Reshaping a nanobody against a bacterial nucleotidyltransferase domain protein

The starting design is a nanobody that sets all three of its binding loops, CDR1, CDR2 and CDR3, against a largely helical face of a bacterial polymerase beta nucleotidyltransferase domain-containing protein. The target sequence may represent only one domain of that protein.

Target sequence: MELNLTHISPLPTSVIEFIESLAKNINVNRIIVFGSRANSDYNKYSDLDLAIDAPSITKIEWLQIKEYAYYDVRTVIQISLIHYNINPLRLQNQILTTGKIIYVK

Starting nanobody: QVQLQESGGGLVQAGGSLRLSCTTSGLTSSTFAMSWFRQAPGEEREFVGAIILFFDKTDYADSVKGRFTISRDNAKNTFYLQMNSLKTEDTAVYYCAASRRAYGYRSPEGQYWGQGTQVTVSS

In silico complex, binder last:
């Protein structure tokens, strides 16, 4: 499934570039949007909540990704990142049932 | 142990081009970025540009943007700095650096350094 941002638009250019760069990494299997943008009644300033399915990404690499998003992705919206694979099955299932898959490798 | 070795420095006329190489060993998945810095006599080390390894994304200082390009060849464990449209202001010792930190990779602090290679741009 190619990266599809149409159902969570509009997004700032810097955020689009960030999501695109995540999708380019061979170790990222899926990108799932959850929270407010997974629902029809969001606006352009709504937070972006992303769950990243990437089982081979280490704890150190994950902290680097979060730090990069915080310091280098210049945007007016808040980005929250969840490493899907380290969460309990209950939360994984909730993310999949309430969220939108926007990328499949 | 991270080891970095620069090569390709030399004398070049203004307007010319030069490609620097940084051969690496001991890089791990905890390496966040590979960077180029430069230092002119009497100055502090100045950020030139970086490639962020996870994202395969480049970042450049304003003074070199559009003239310099960073690339890599994973098969050779080598990073390159292609310098075009060189100016006399580009004269410096160029350093390859590796950072484990997503924060502050543009700063000289906390880097693993190569030995440097001299670039001299004559008018």
């Amino acid at each position: 499934m190619e990266l599809n941002l149409t159902h969570i638009s509009p997004l700032p250019t810097s955020v689009i570039e960030f999501i695109e760069s995540l999708a380019k990494n061979i170790n990222v299997n899926r990108i799932i949007v959850f929270g407010s943008r997974a629902n029809s009644d969001y606006n352009k300033y709504s937070d972006l909540d992303l769950a990243i399915d990437a089982p081979s990404i280490t704890k150190i690499e994950w902290l680097q990704i979060k730090e990069y998003a915080y310091y280098d992705v210049r945007t007016v919206i808040q980005i929250s990142l969840i490493h899907y694979n380290i969460n309990p099955l209950r939360l994984q299932n909730q993310i999949l049932t309430t969220g939108k898959i926007i990328y499949v490798k | 142990q991270v080891q970095l070795q620069e090569s390709g420095g030399g004398l070049v006329q203004a307007g010319g081009s030069l490609r620097l190489s940084c051969t690496t060993s001991g890089l791990t998945s905890s390496t966040f970025a590979m960077s180029w810095f430069r230092q002119a006599p009497g100055e502090e080390r100045e950020f030139v540009g970086a490639i962020i390894l996870f994202f395969d994304k480049t970042d450049y200082a304003d003074s070199v943007k559009g003239r310099f390009t960073i690339s890599r060849d994973n098969a050779k464990n080598t990073f390159y700095l292609q310098m075009n449209s060189l100016k006399t202001e580009d004269t410096a010792v160029y350093y390859c650096a590796a950072s484990r930190r997503a924060y502050g990779y543009r700063s000289p602090e906390g880097q693993y350094w190569g030995q440097g290679t001299q670039v001299t741009v004559s008018s």

Every structure and binding effect here is a computed estimate, and none has been measured. Residues are numbered sequentially along each chain, without an antibody numbering scheme.

In CDR1, the binder's S29 rests against target E61, S30 makes a backbone hydrogen bond with target Q64, and F32 lies against target Q64 and Y68. In CDR2, binder I52 and K57 meet target Y68, F54 touches target N25, I57 and I65, and F55 nestles among target F18, S21, L22, I65 and Y68. In CDR3, binder R100, A102 and Y103 follow the target helix from Q64 to Y71, and R106 forms a salt bridge with target D72.

Each trial makes one or more swaps in the reference, meaning the best design so far, and is compared with it. Swaps always name binder residues.

Trial 1. What does S29->R do in CDR1?

Result: The swap is expected to enhance affinity. Serine only rests against target E61. Arginine keeps that contact, adds a salt bridge to the same glutamate and hydrogen-bonds to the backbone of target S56. Its length and positive charge probably let it reach partners that serine cannot. This design becomes the reference.

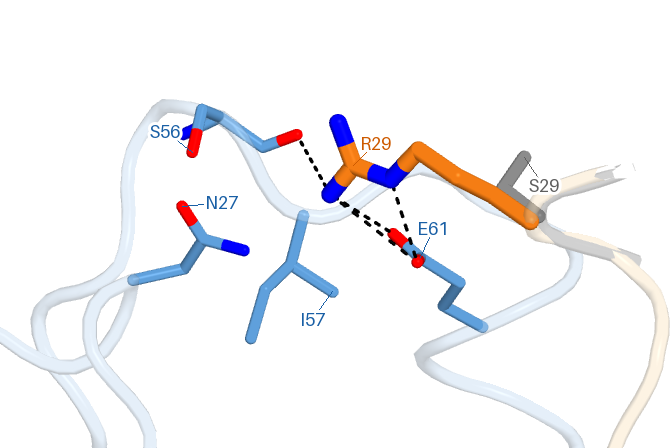
S29->R beside target N27, S56, I57 and E61, with the old side chain in gray, the new one in orange and target residues in blue. Dashes in these pictures mark polar contacts in a single prediction; the discussion ignores those that don't recur across predictions.

Trial 2. How does G104->V fare in CDR3?

Result: Predicted binding is essentially unchanged. Neither glycine nor valine holds a lasting contact with the target. Elsewhere, binder S30 comes to touch target I60 and binder R101 pairs with target E67, while binder A102 loses touch with target Q64. These shifts bring no net benefit, and the reference stays.

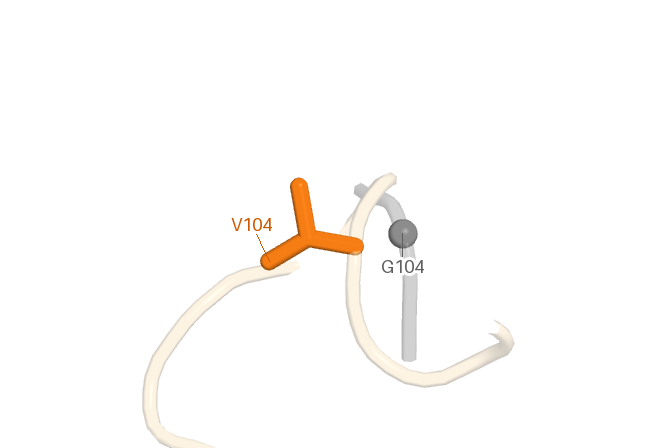
G104->V, with no target residue close enough to be drawn.

Trial 3. What follows from R29->E in CDR1 with F54->Y and F55->V in CDR2?

Result: Together they are predicted to diminish binding sharply. The variant cannot be placed reliably on the target, so its contacts are unknown. Glutamate would put a negative charge beside target E61, tyrosine adds a hydroxyl near target I57 and I65, and valine would fill less of the greasy patch under F55. Any of these could contribute, and none is kept.

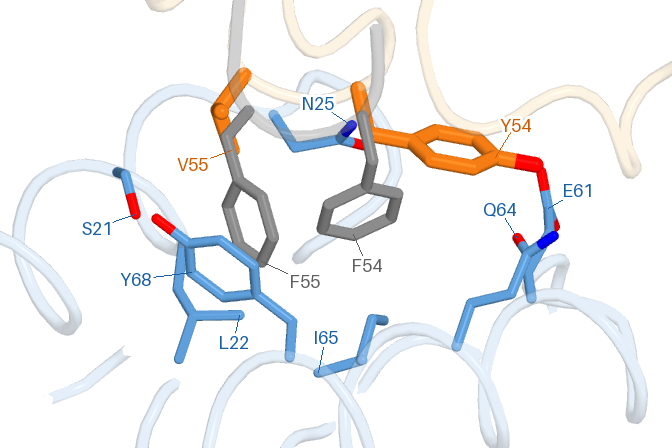
F54->Y and F55->V laid onto the reference pose, near target S21, L22, N25, E61, Q64, I65 and Y68.

Trial 4. What about one swap in each loop, F32->K, F54->W and Y103->F?

Result: A large reduction in affinity is expected, and the binding position is uncertain. Lysine removes the ring that lies against target Q64 and Y68, tryptophan needs more room near target N25 and I65, and phenylalanine drops a hydroxyl near target E67 and Y71. The trial cannot separate these possible causes. The reference stands.

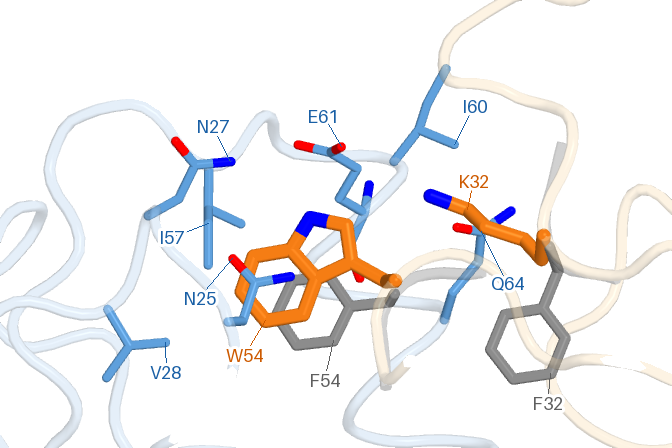
F54->W and F32->K laid onto the reference pose, near target N25, N27, V28, I57, I60, E61 and Q64.

Trial 5. Suppose three positions become tyrosine, through R29->Y, F54->Y and F55->Y?

Result: This combination is predicted to diminish binding greatly, with no dependable arrangement of the complex. Tyrosine cannot reproduce the salt bridge from binder R29 to target E61. At 54 and 55 it brings hydroxyls to partly nonpolar surroundings, which may be costly if they find no partners. All three swaps are dropped.

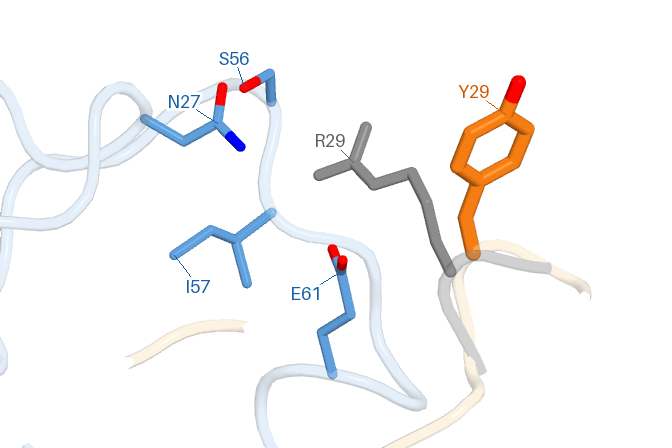
R29->Y laid onto the reference pose, near target N27, S56, I57 and E61.

Trial 6. What happens with S30->L in CDR1 and F54->M and F55->W in CDR2?

Result: The set is expected to reduce affinity severely, and no trustworthy pose emerges. All three new side chains are hydrophobic, but their shapes differ from the old ones. Leucine adds bulk near target Q64, methionine replaces a rigid ring with a flexible chain, and tryptophan may be too large beside target L22 and I65. No single swap can be blamed, and the reference is retained.

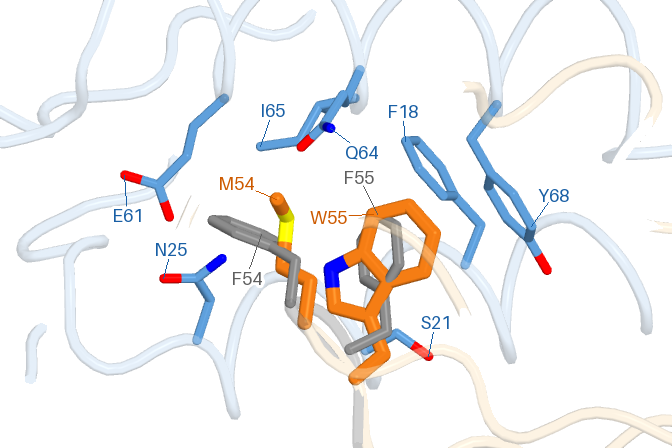
F55->W and F54->M among target F18, S21, N25, E61, Q64, I65 and Y68.

Trial 7. What does S30->I do by itself?

Result: It is predicted to diminish binding. Isoleucine preserves the backbone hydrogen bond with target Q64 and adds contact with target I60. However, binder K57 loses its hydrogen bond to target Y68, and binder A102 no longer touches target Q64. The branched side chain may nudge the nanobody out of its fit. Serine stays.

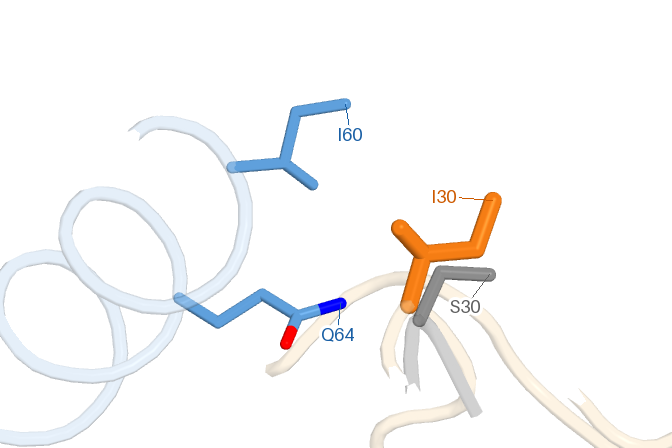
S30->I beside target I60 and Q64.

Trial 8. How does CDR3 respond to R100->T, A102->V and Y103->R?

Result: The trio is expected to enhance affinity. Threonine keeps the backbone hydrogen bond with target Q64, a bond that needs no particular side chain. Valine touches target Y68 as well as the Q64 and E67 that alanine meets in the reference. Arginine stays against target Y71 but gives up tyrosine's contact with E67. A snugger fit at 102 or a better-placed positive charge might help, though the credit belongs to the group. All three enter the reference.

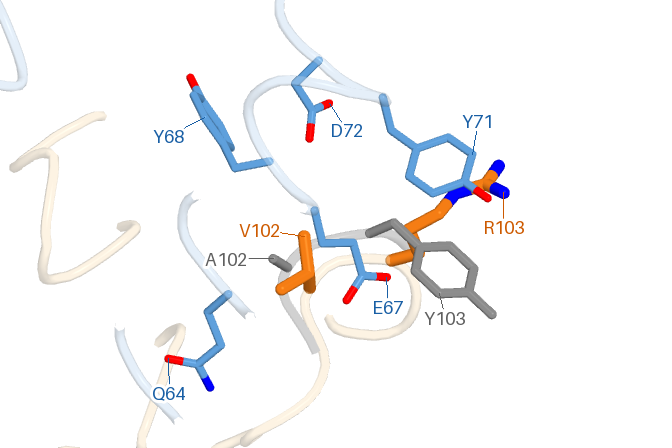
A102->V and Y103->R along target Q64, E67, Y68, Y71 and D72.

Trial 9. Where do R29->K, F32->L and F55->R lead?

Result: Predicted binding is greatly diminished, and the nanobody has no reliable placement. Lysine keeps the charge near target E61 but has less reach than arginine, and leucine removes the ring against target Q64. Arginine at 55 would bring a charge toward target F18, L22 and I65. That looks the harshest change chemically, but it is not tested alone. The reference holds.

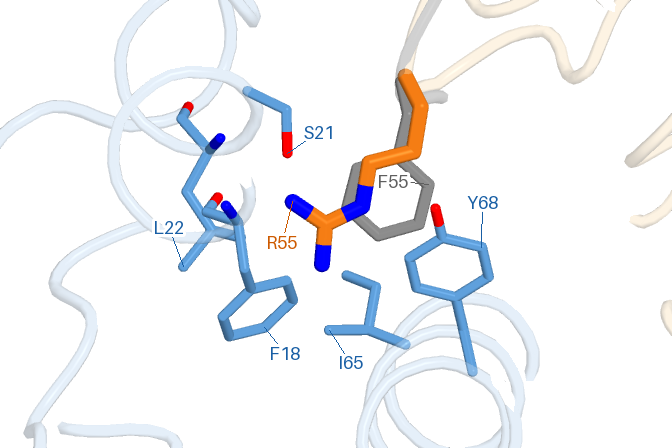
F55->R laid onto the reference pose, near target F18, S21, L22, I65 and Y68.

Trial 10. What does an aromatic ring do in CDR1, with S30->F?

Result: This one swap is expected to reduce affinity markedly. Phenylalanine keeps the backbone hydrogen bond with target Q64 and adds contacts with target I60 and E61, so the contacts do not explain the loss. Taken with the isoleucine trial, it suggests that bulky hydrophobic groups fit poorly here even when they touch more of the target. Serine remains.

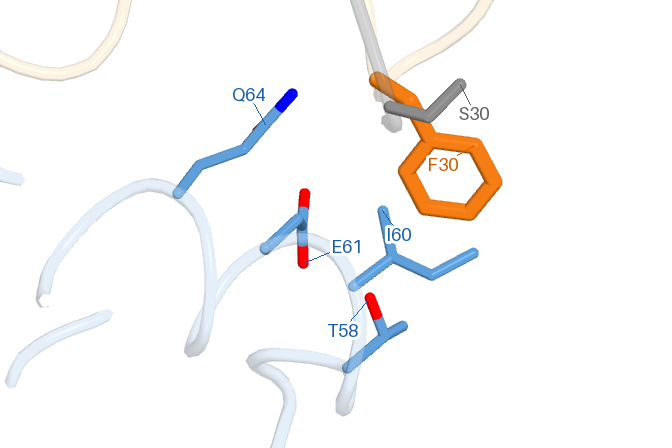
S30->F beside target T58, I60, E61 and Q64.

Trial 11. What comes of F54->W and F55->L in CDR2 with V102->D in CDR3?

Result: These swaps are predicted to diminish binding steeply, leaving the pose in doubt. The first two reshape the pair of side chains that covers target L22 and I65. Aspartate would replace valine's nonpolar contact with a negative charge next to target E67. Poor fit and repulsion are both plausible, and nothing is carried forward.

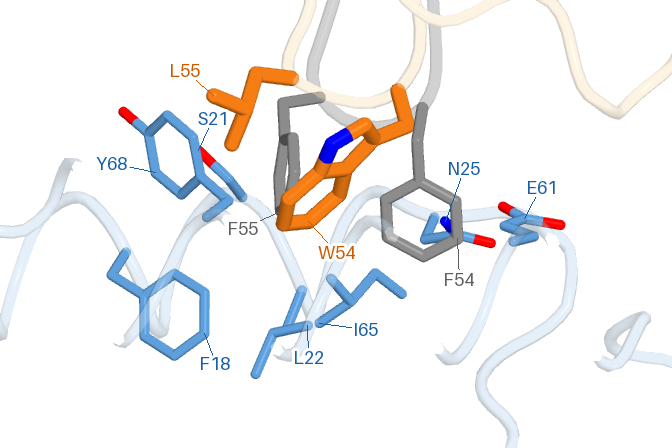
F54->W and F55->L among target F18, S21, L22, N25, E61, I65 and Y68.

Trial 12. And if the swaps are F55->W, V102->R and R103->Y?

Result: Expected affinity is reduced by a wide margin, without a convincing model of the complex. Tyrosine at 103, beside target Y71, is compatible with a defined pose in earlier designs. Suspicion therefore falls more on tryptophan crowding the patch around target L22, or on arginine crowding target Q64, E67 and Y68. The reference is unchanged.

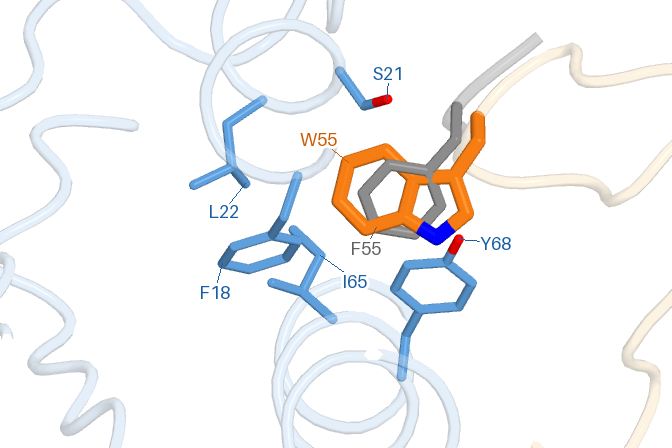
F55->W among target F18, S21, L22, I65 and Y68.

Trial 13. What is the effect of F54->M in CDR2 with V102->A and P108->S in CDR3?

Result: The combination is predicted to boost binding. Methionine keeps the backbone hydrogen bond with target N25 and the contact with I65, while trading target L22 and I57 for E61 and Q64. Alanine retains valine's contacts and adds a backbone hydrogen bond with target E67. Position 108 has no persistent target contact as either proline or serine.

Nearby, binder R101 forms a salt bridge with target E67, and binder R103 gains a backbone hydrogen bond with E67 and a hydrogen bond to target Y71. Binder F55 loses contact with target F18. CDR3 seems to settle more closely along the helix, though no one swap can claim the gain. Methionine also appears in trial 6, which shows how little a grouped outcome says about one member. This design becomes the reference.

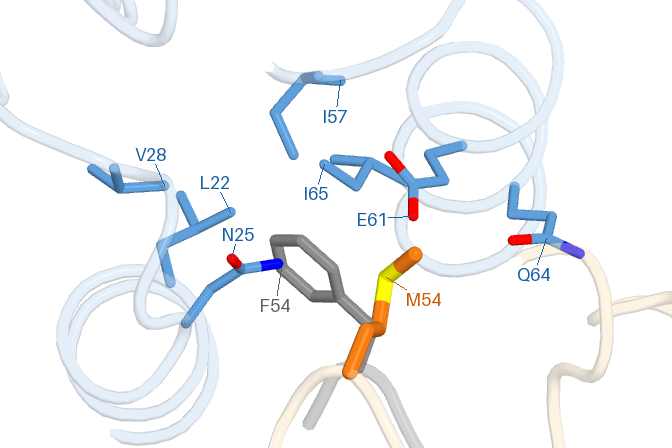
F54->M among target L22, N25, V28, I57, E61, Q64 and I65.

Trial 14. What if three CDR3 arginines change, through R101->T, R103->H and R106->M?

Result: The changes are expected to reduce affinity. Threonine only grazes target E67, and methionine has no stable target contact, so the salt bridges to E67 and D72 are gone. Histidine still lies against target Y71 but loses arginine's hydrogen bonds. Binder M54 also loses its backbone bond with target N25. This acidic stretch probably favors positive partners, and the arginines stay.

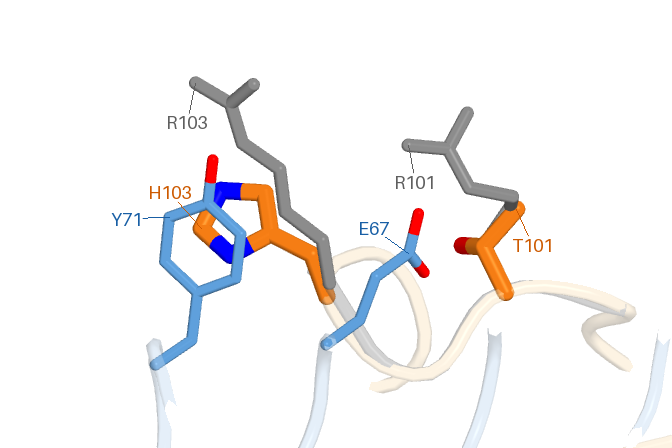
R103->H and R101->T near target E67 and Y71.

Trial 15. What does R101->G do alone?

Result: Binding is predicted to diminish. Glycine hardly reaches target E67, so the salt bridge disappears, as does the backbone hydrogen bond from binder R103 to that glutamate. Arginine may both supply charge and steady the loop, which glycine would leave more flexible. R101 is kept.

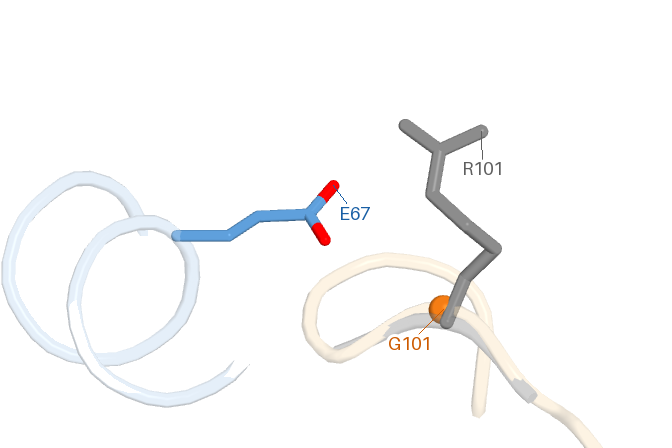
R101->G near target E67.

Trial 16. What does reversing a CDR3 charge do, with R106->D?

Result: The reversal is expected to reduce affinity. Arginine pairs with target D72, whereas aspartate makes no sustained contact and may be repelled. The rest of the interface shifts too. The backbone bond with target N25 passes from binder M54 to F55, M54 picks up target I26, and both M54 and binder A102 lose contact with target Q64. The reference keeps R106.

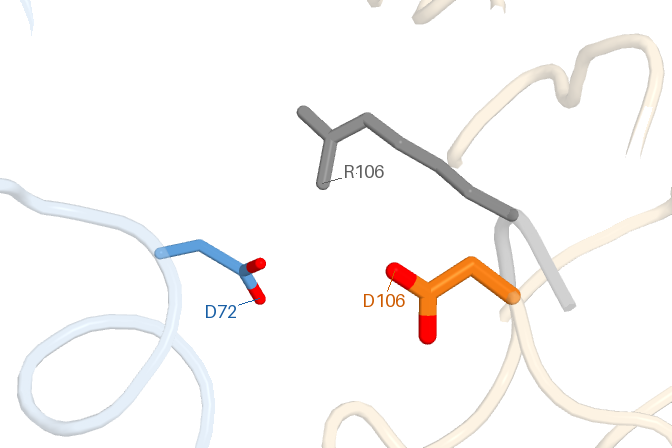
R106->D near target D72.

The best design overall comes from trial 13 and carries S29->R, F54->M, R100->T, Y103->R and P108->S, with position 102 back at its original alanine. Its interface is modelled with confidence, and it is expected to have much greater affinity than the start.

Final nanobody: QVQLQESGGGLVQAGGSLRLSCTTSGLTRSTFAMSWFRQAPGEEREFVGAIILMFDKTDYADSVKGRFTISRDNAKNTFYLQMNSLKTEDTAVYYCAASTRARGYRSSEGQYWGQGTQVTVSS

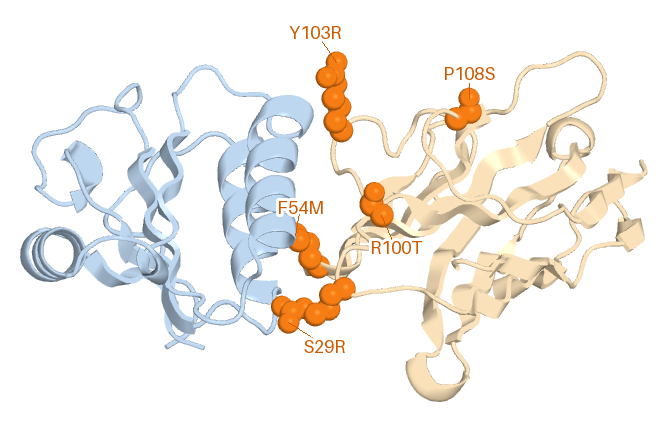
The whole final complex, with the target in pale blue, the binder in pale orange and side chains that differ from the start as orange spheres.

What does this target want from a binder? The predictions favor long, positive side chains facing its acidic residues: binder R29 at target E61, R101 at E67 and R106 at D72, each supported by a single-swap trial. Binder R103 adds bonds with target E67 and Y71, though it is only tested in groups.

Between these charges, the predictions favor a closely fitted, mostly nonpolar center. Binder F55 covers target S21, L22 and Y68, with F32, I52 and K57 also gathered around Y68. Methionine or phenylalanine serves at 54 beside target I65, and small alanine or valine at 102. Backbone hydrogen bonds tie binder positions 30 and 100 to target Q64, 54 to N25, and 102 and 103 to E67.

The predictions argue against bulky hydrophobic residues in place of binder S30, and against removing or reversing the charges that face the target's acids. They also counsel keeping F55, since every variant that replaces it loses its modelled pose, although each of those carries other swaps too.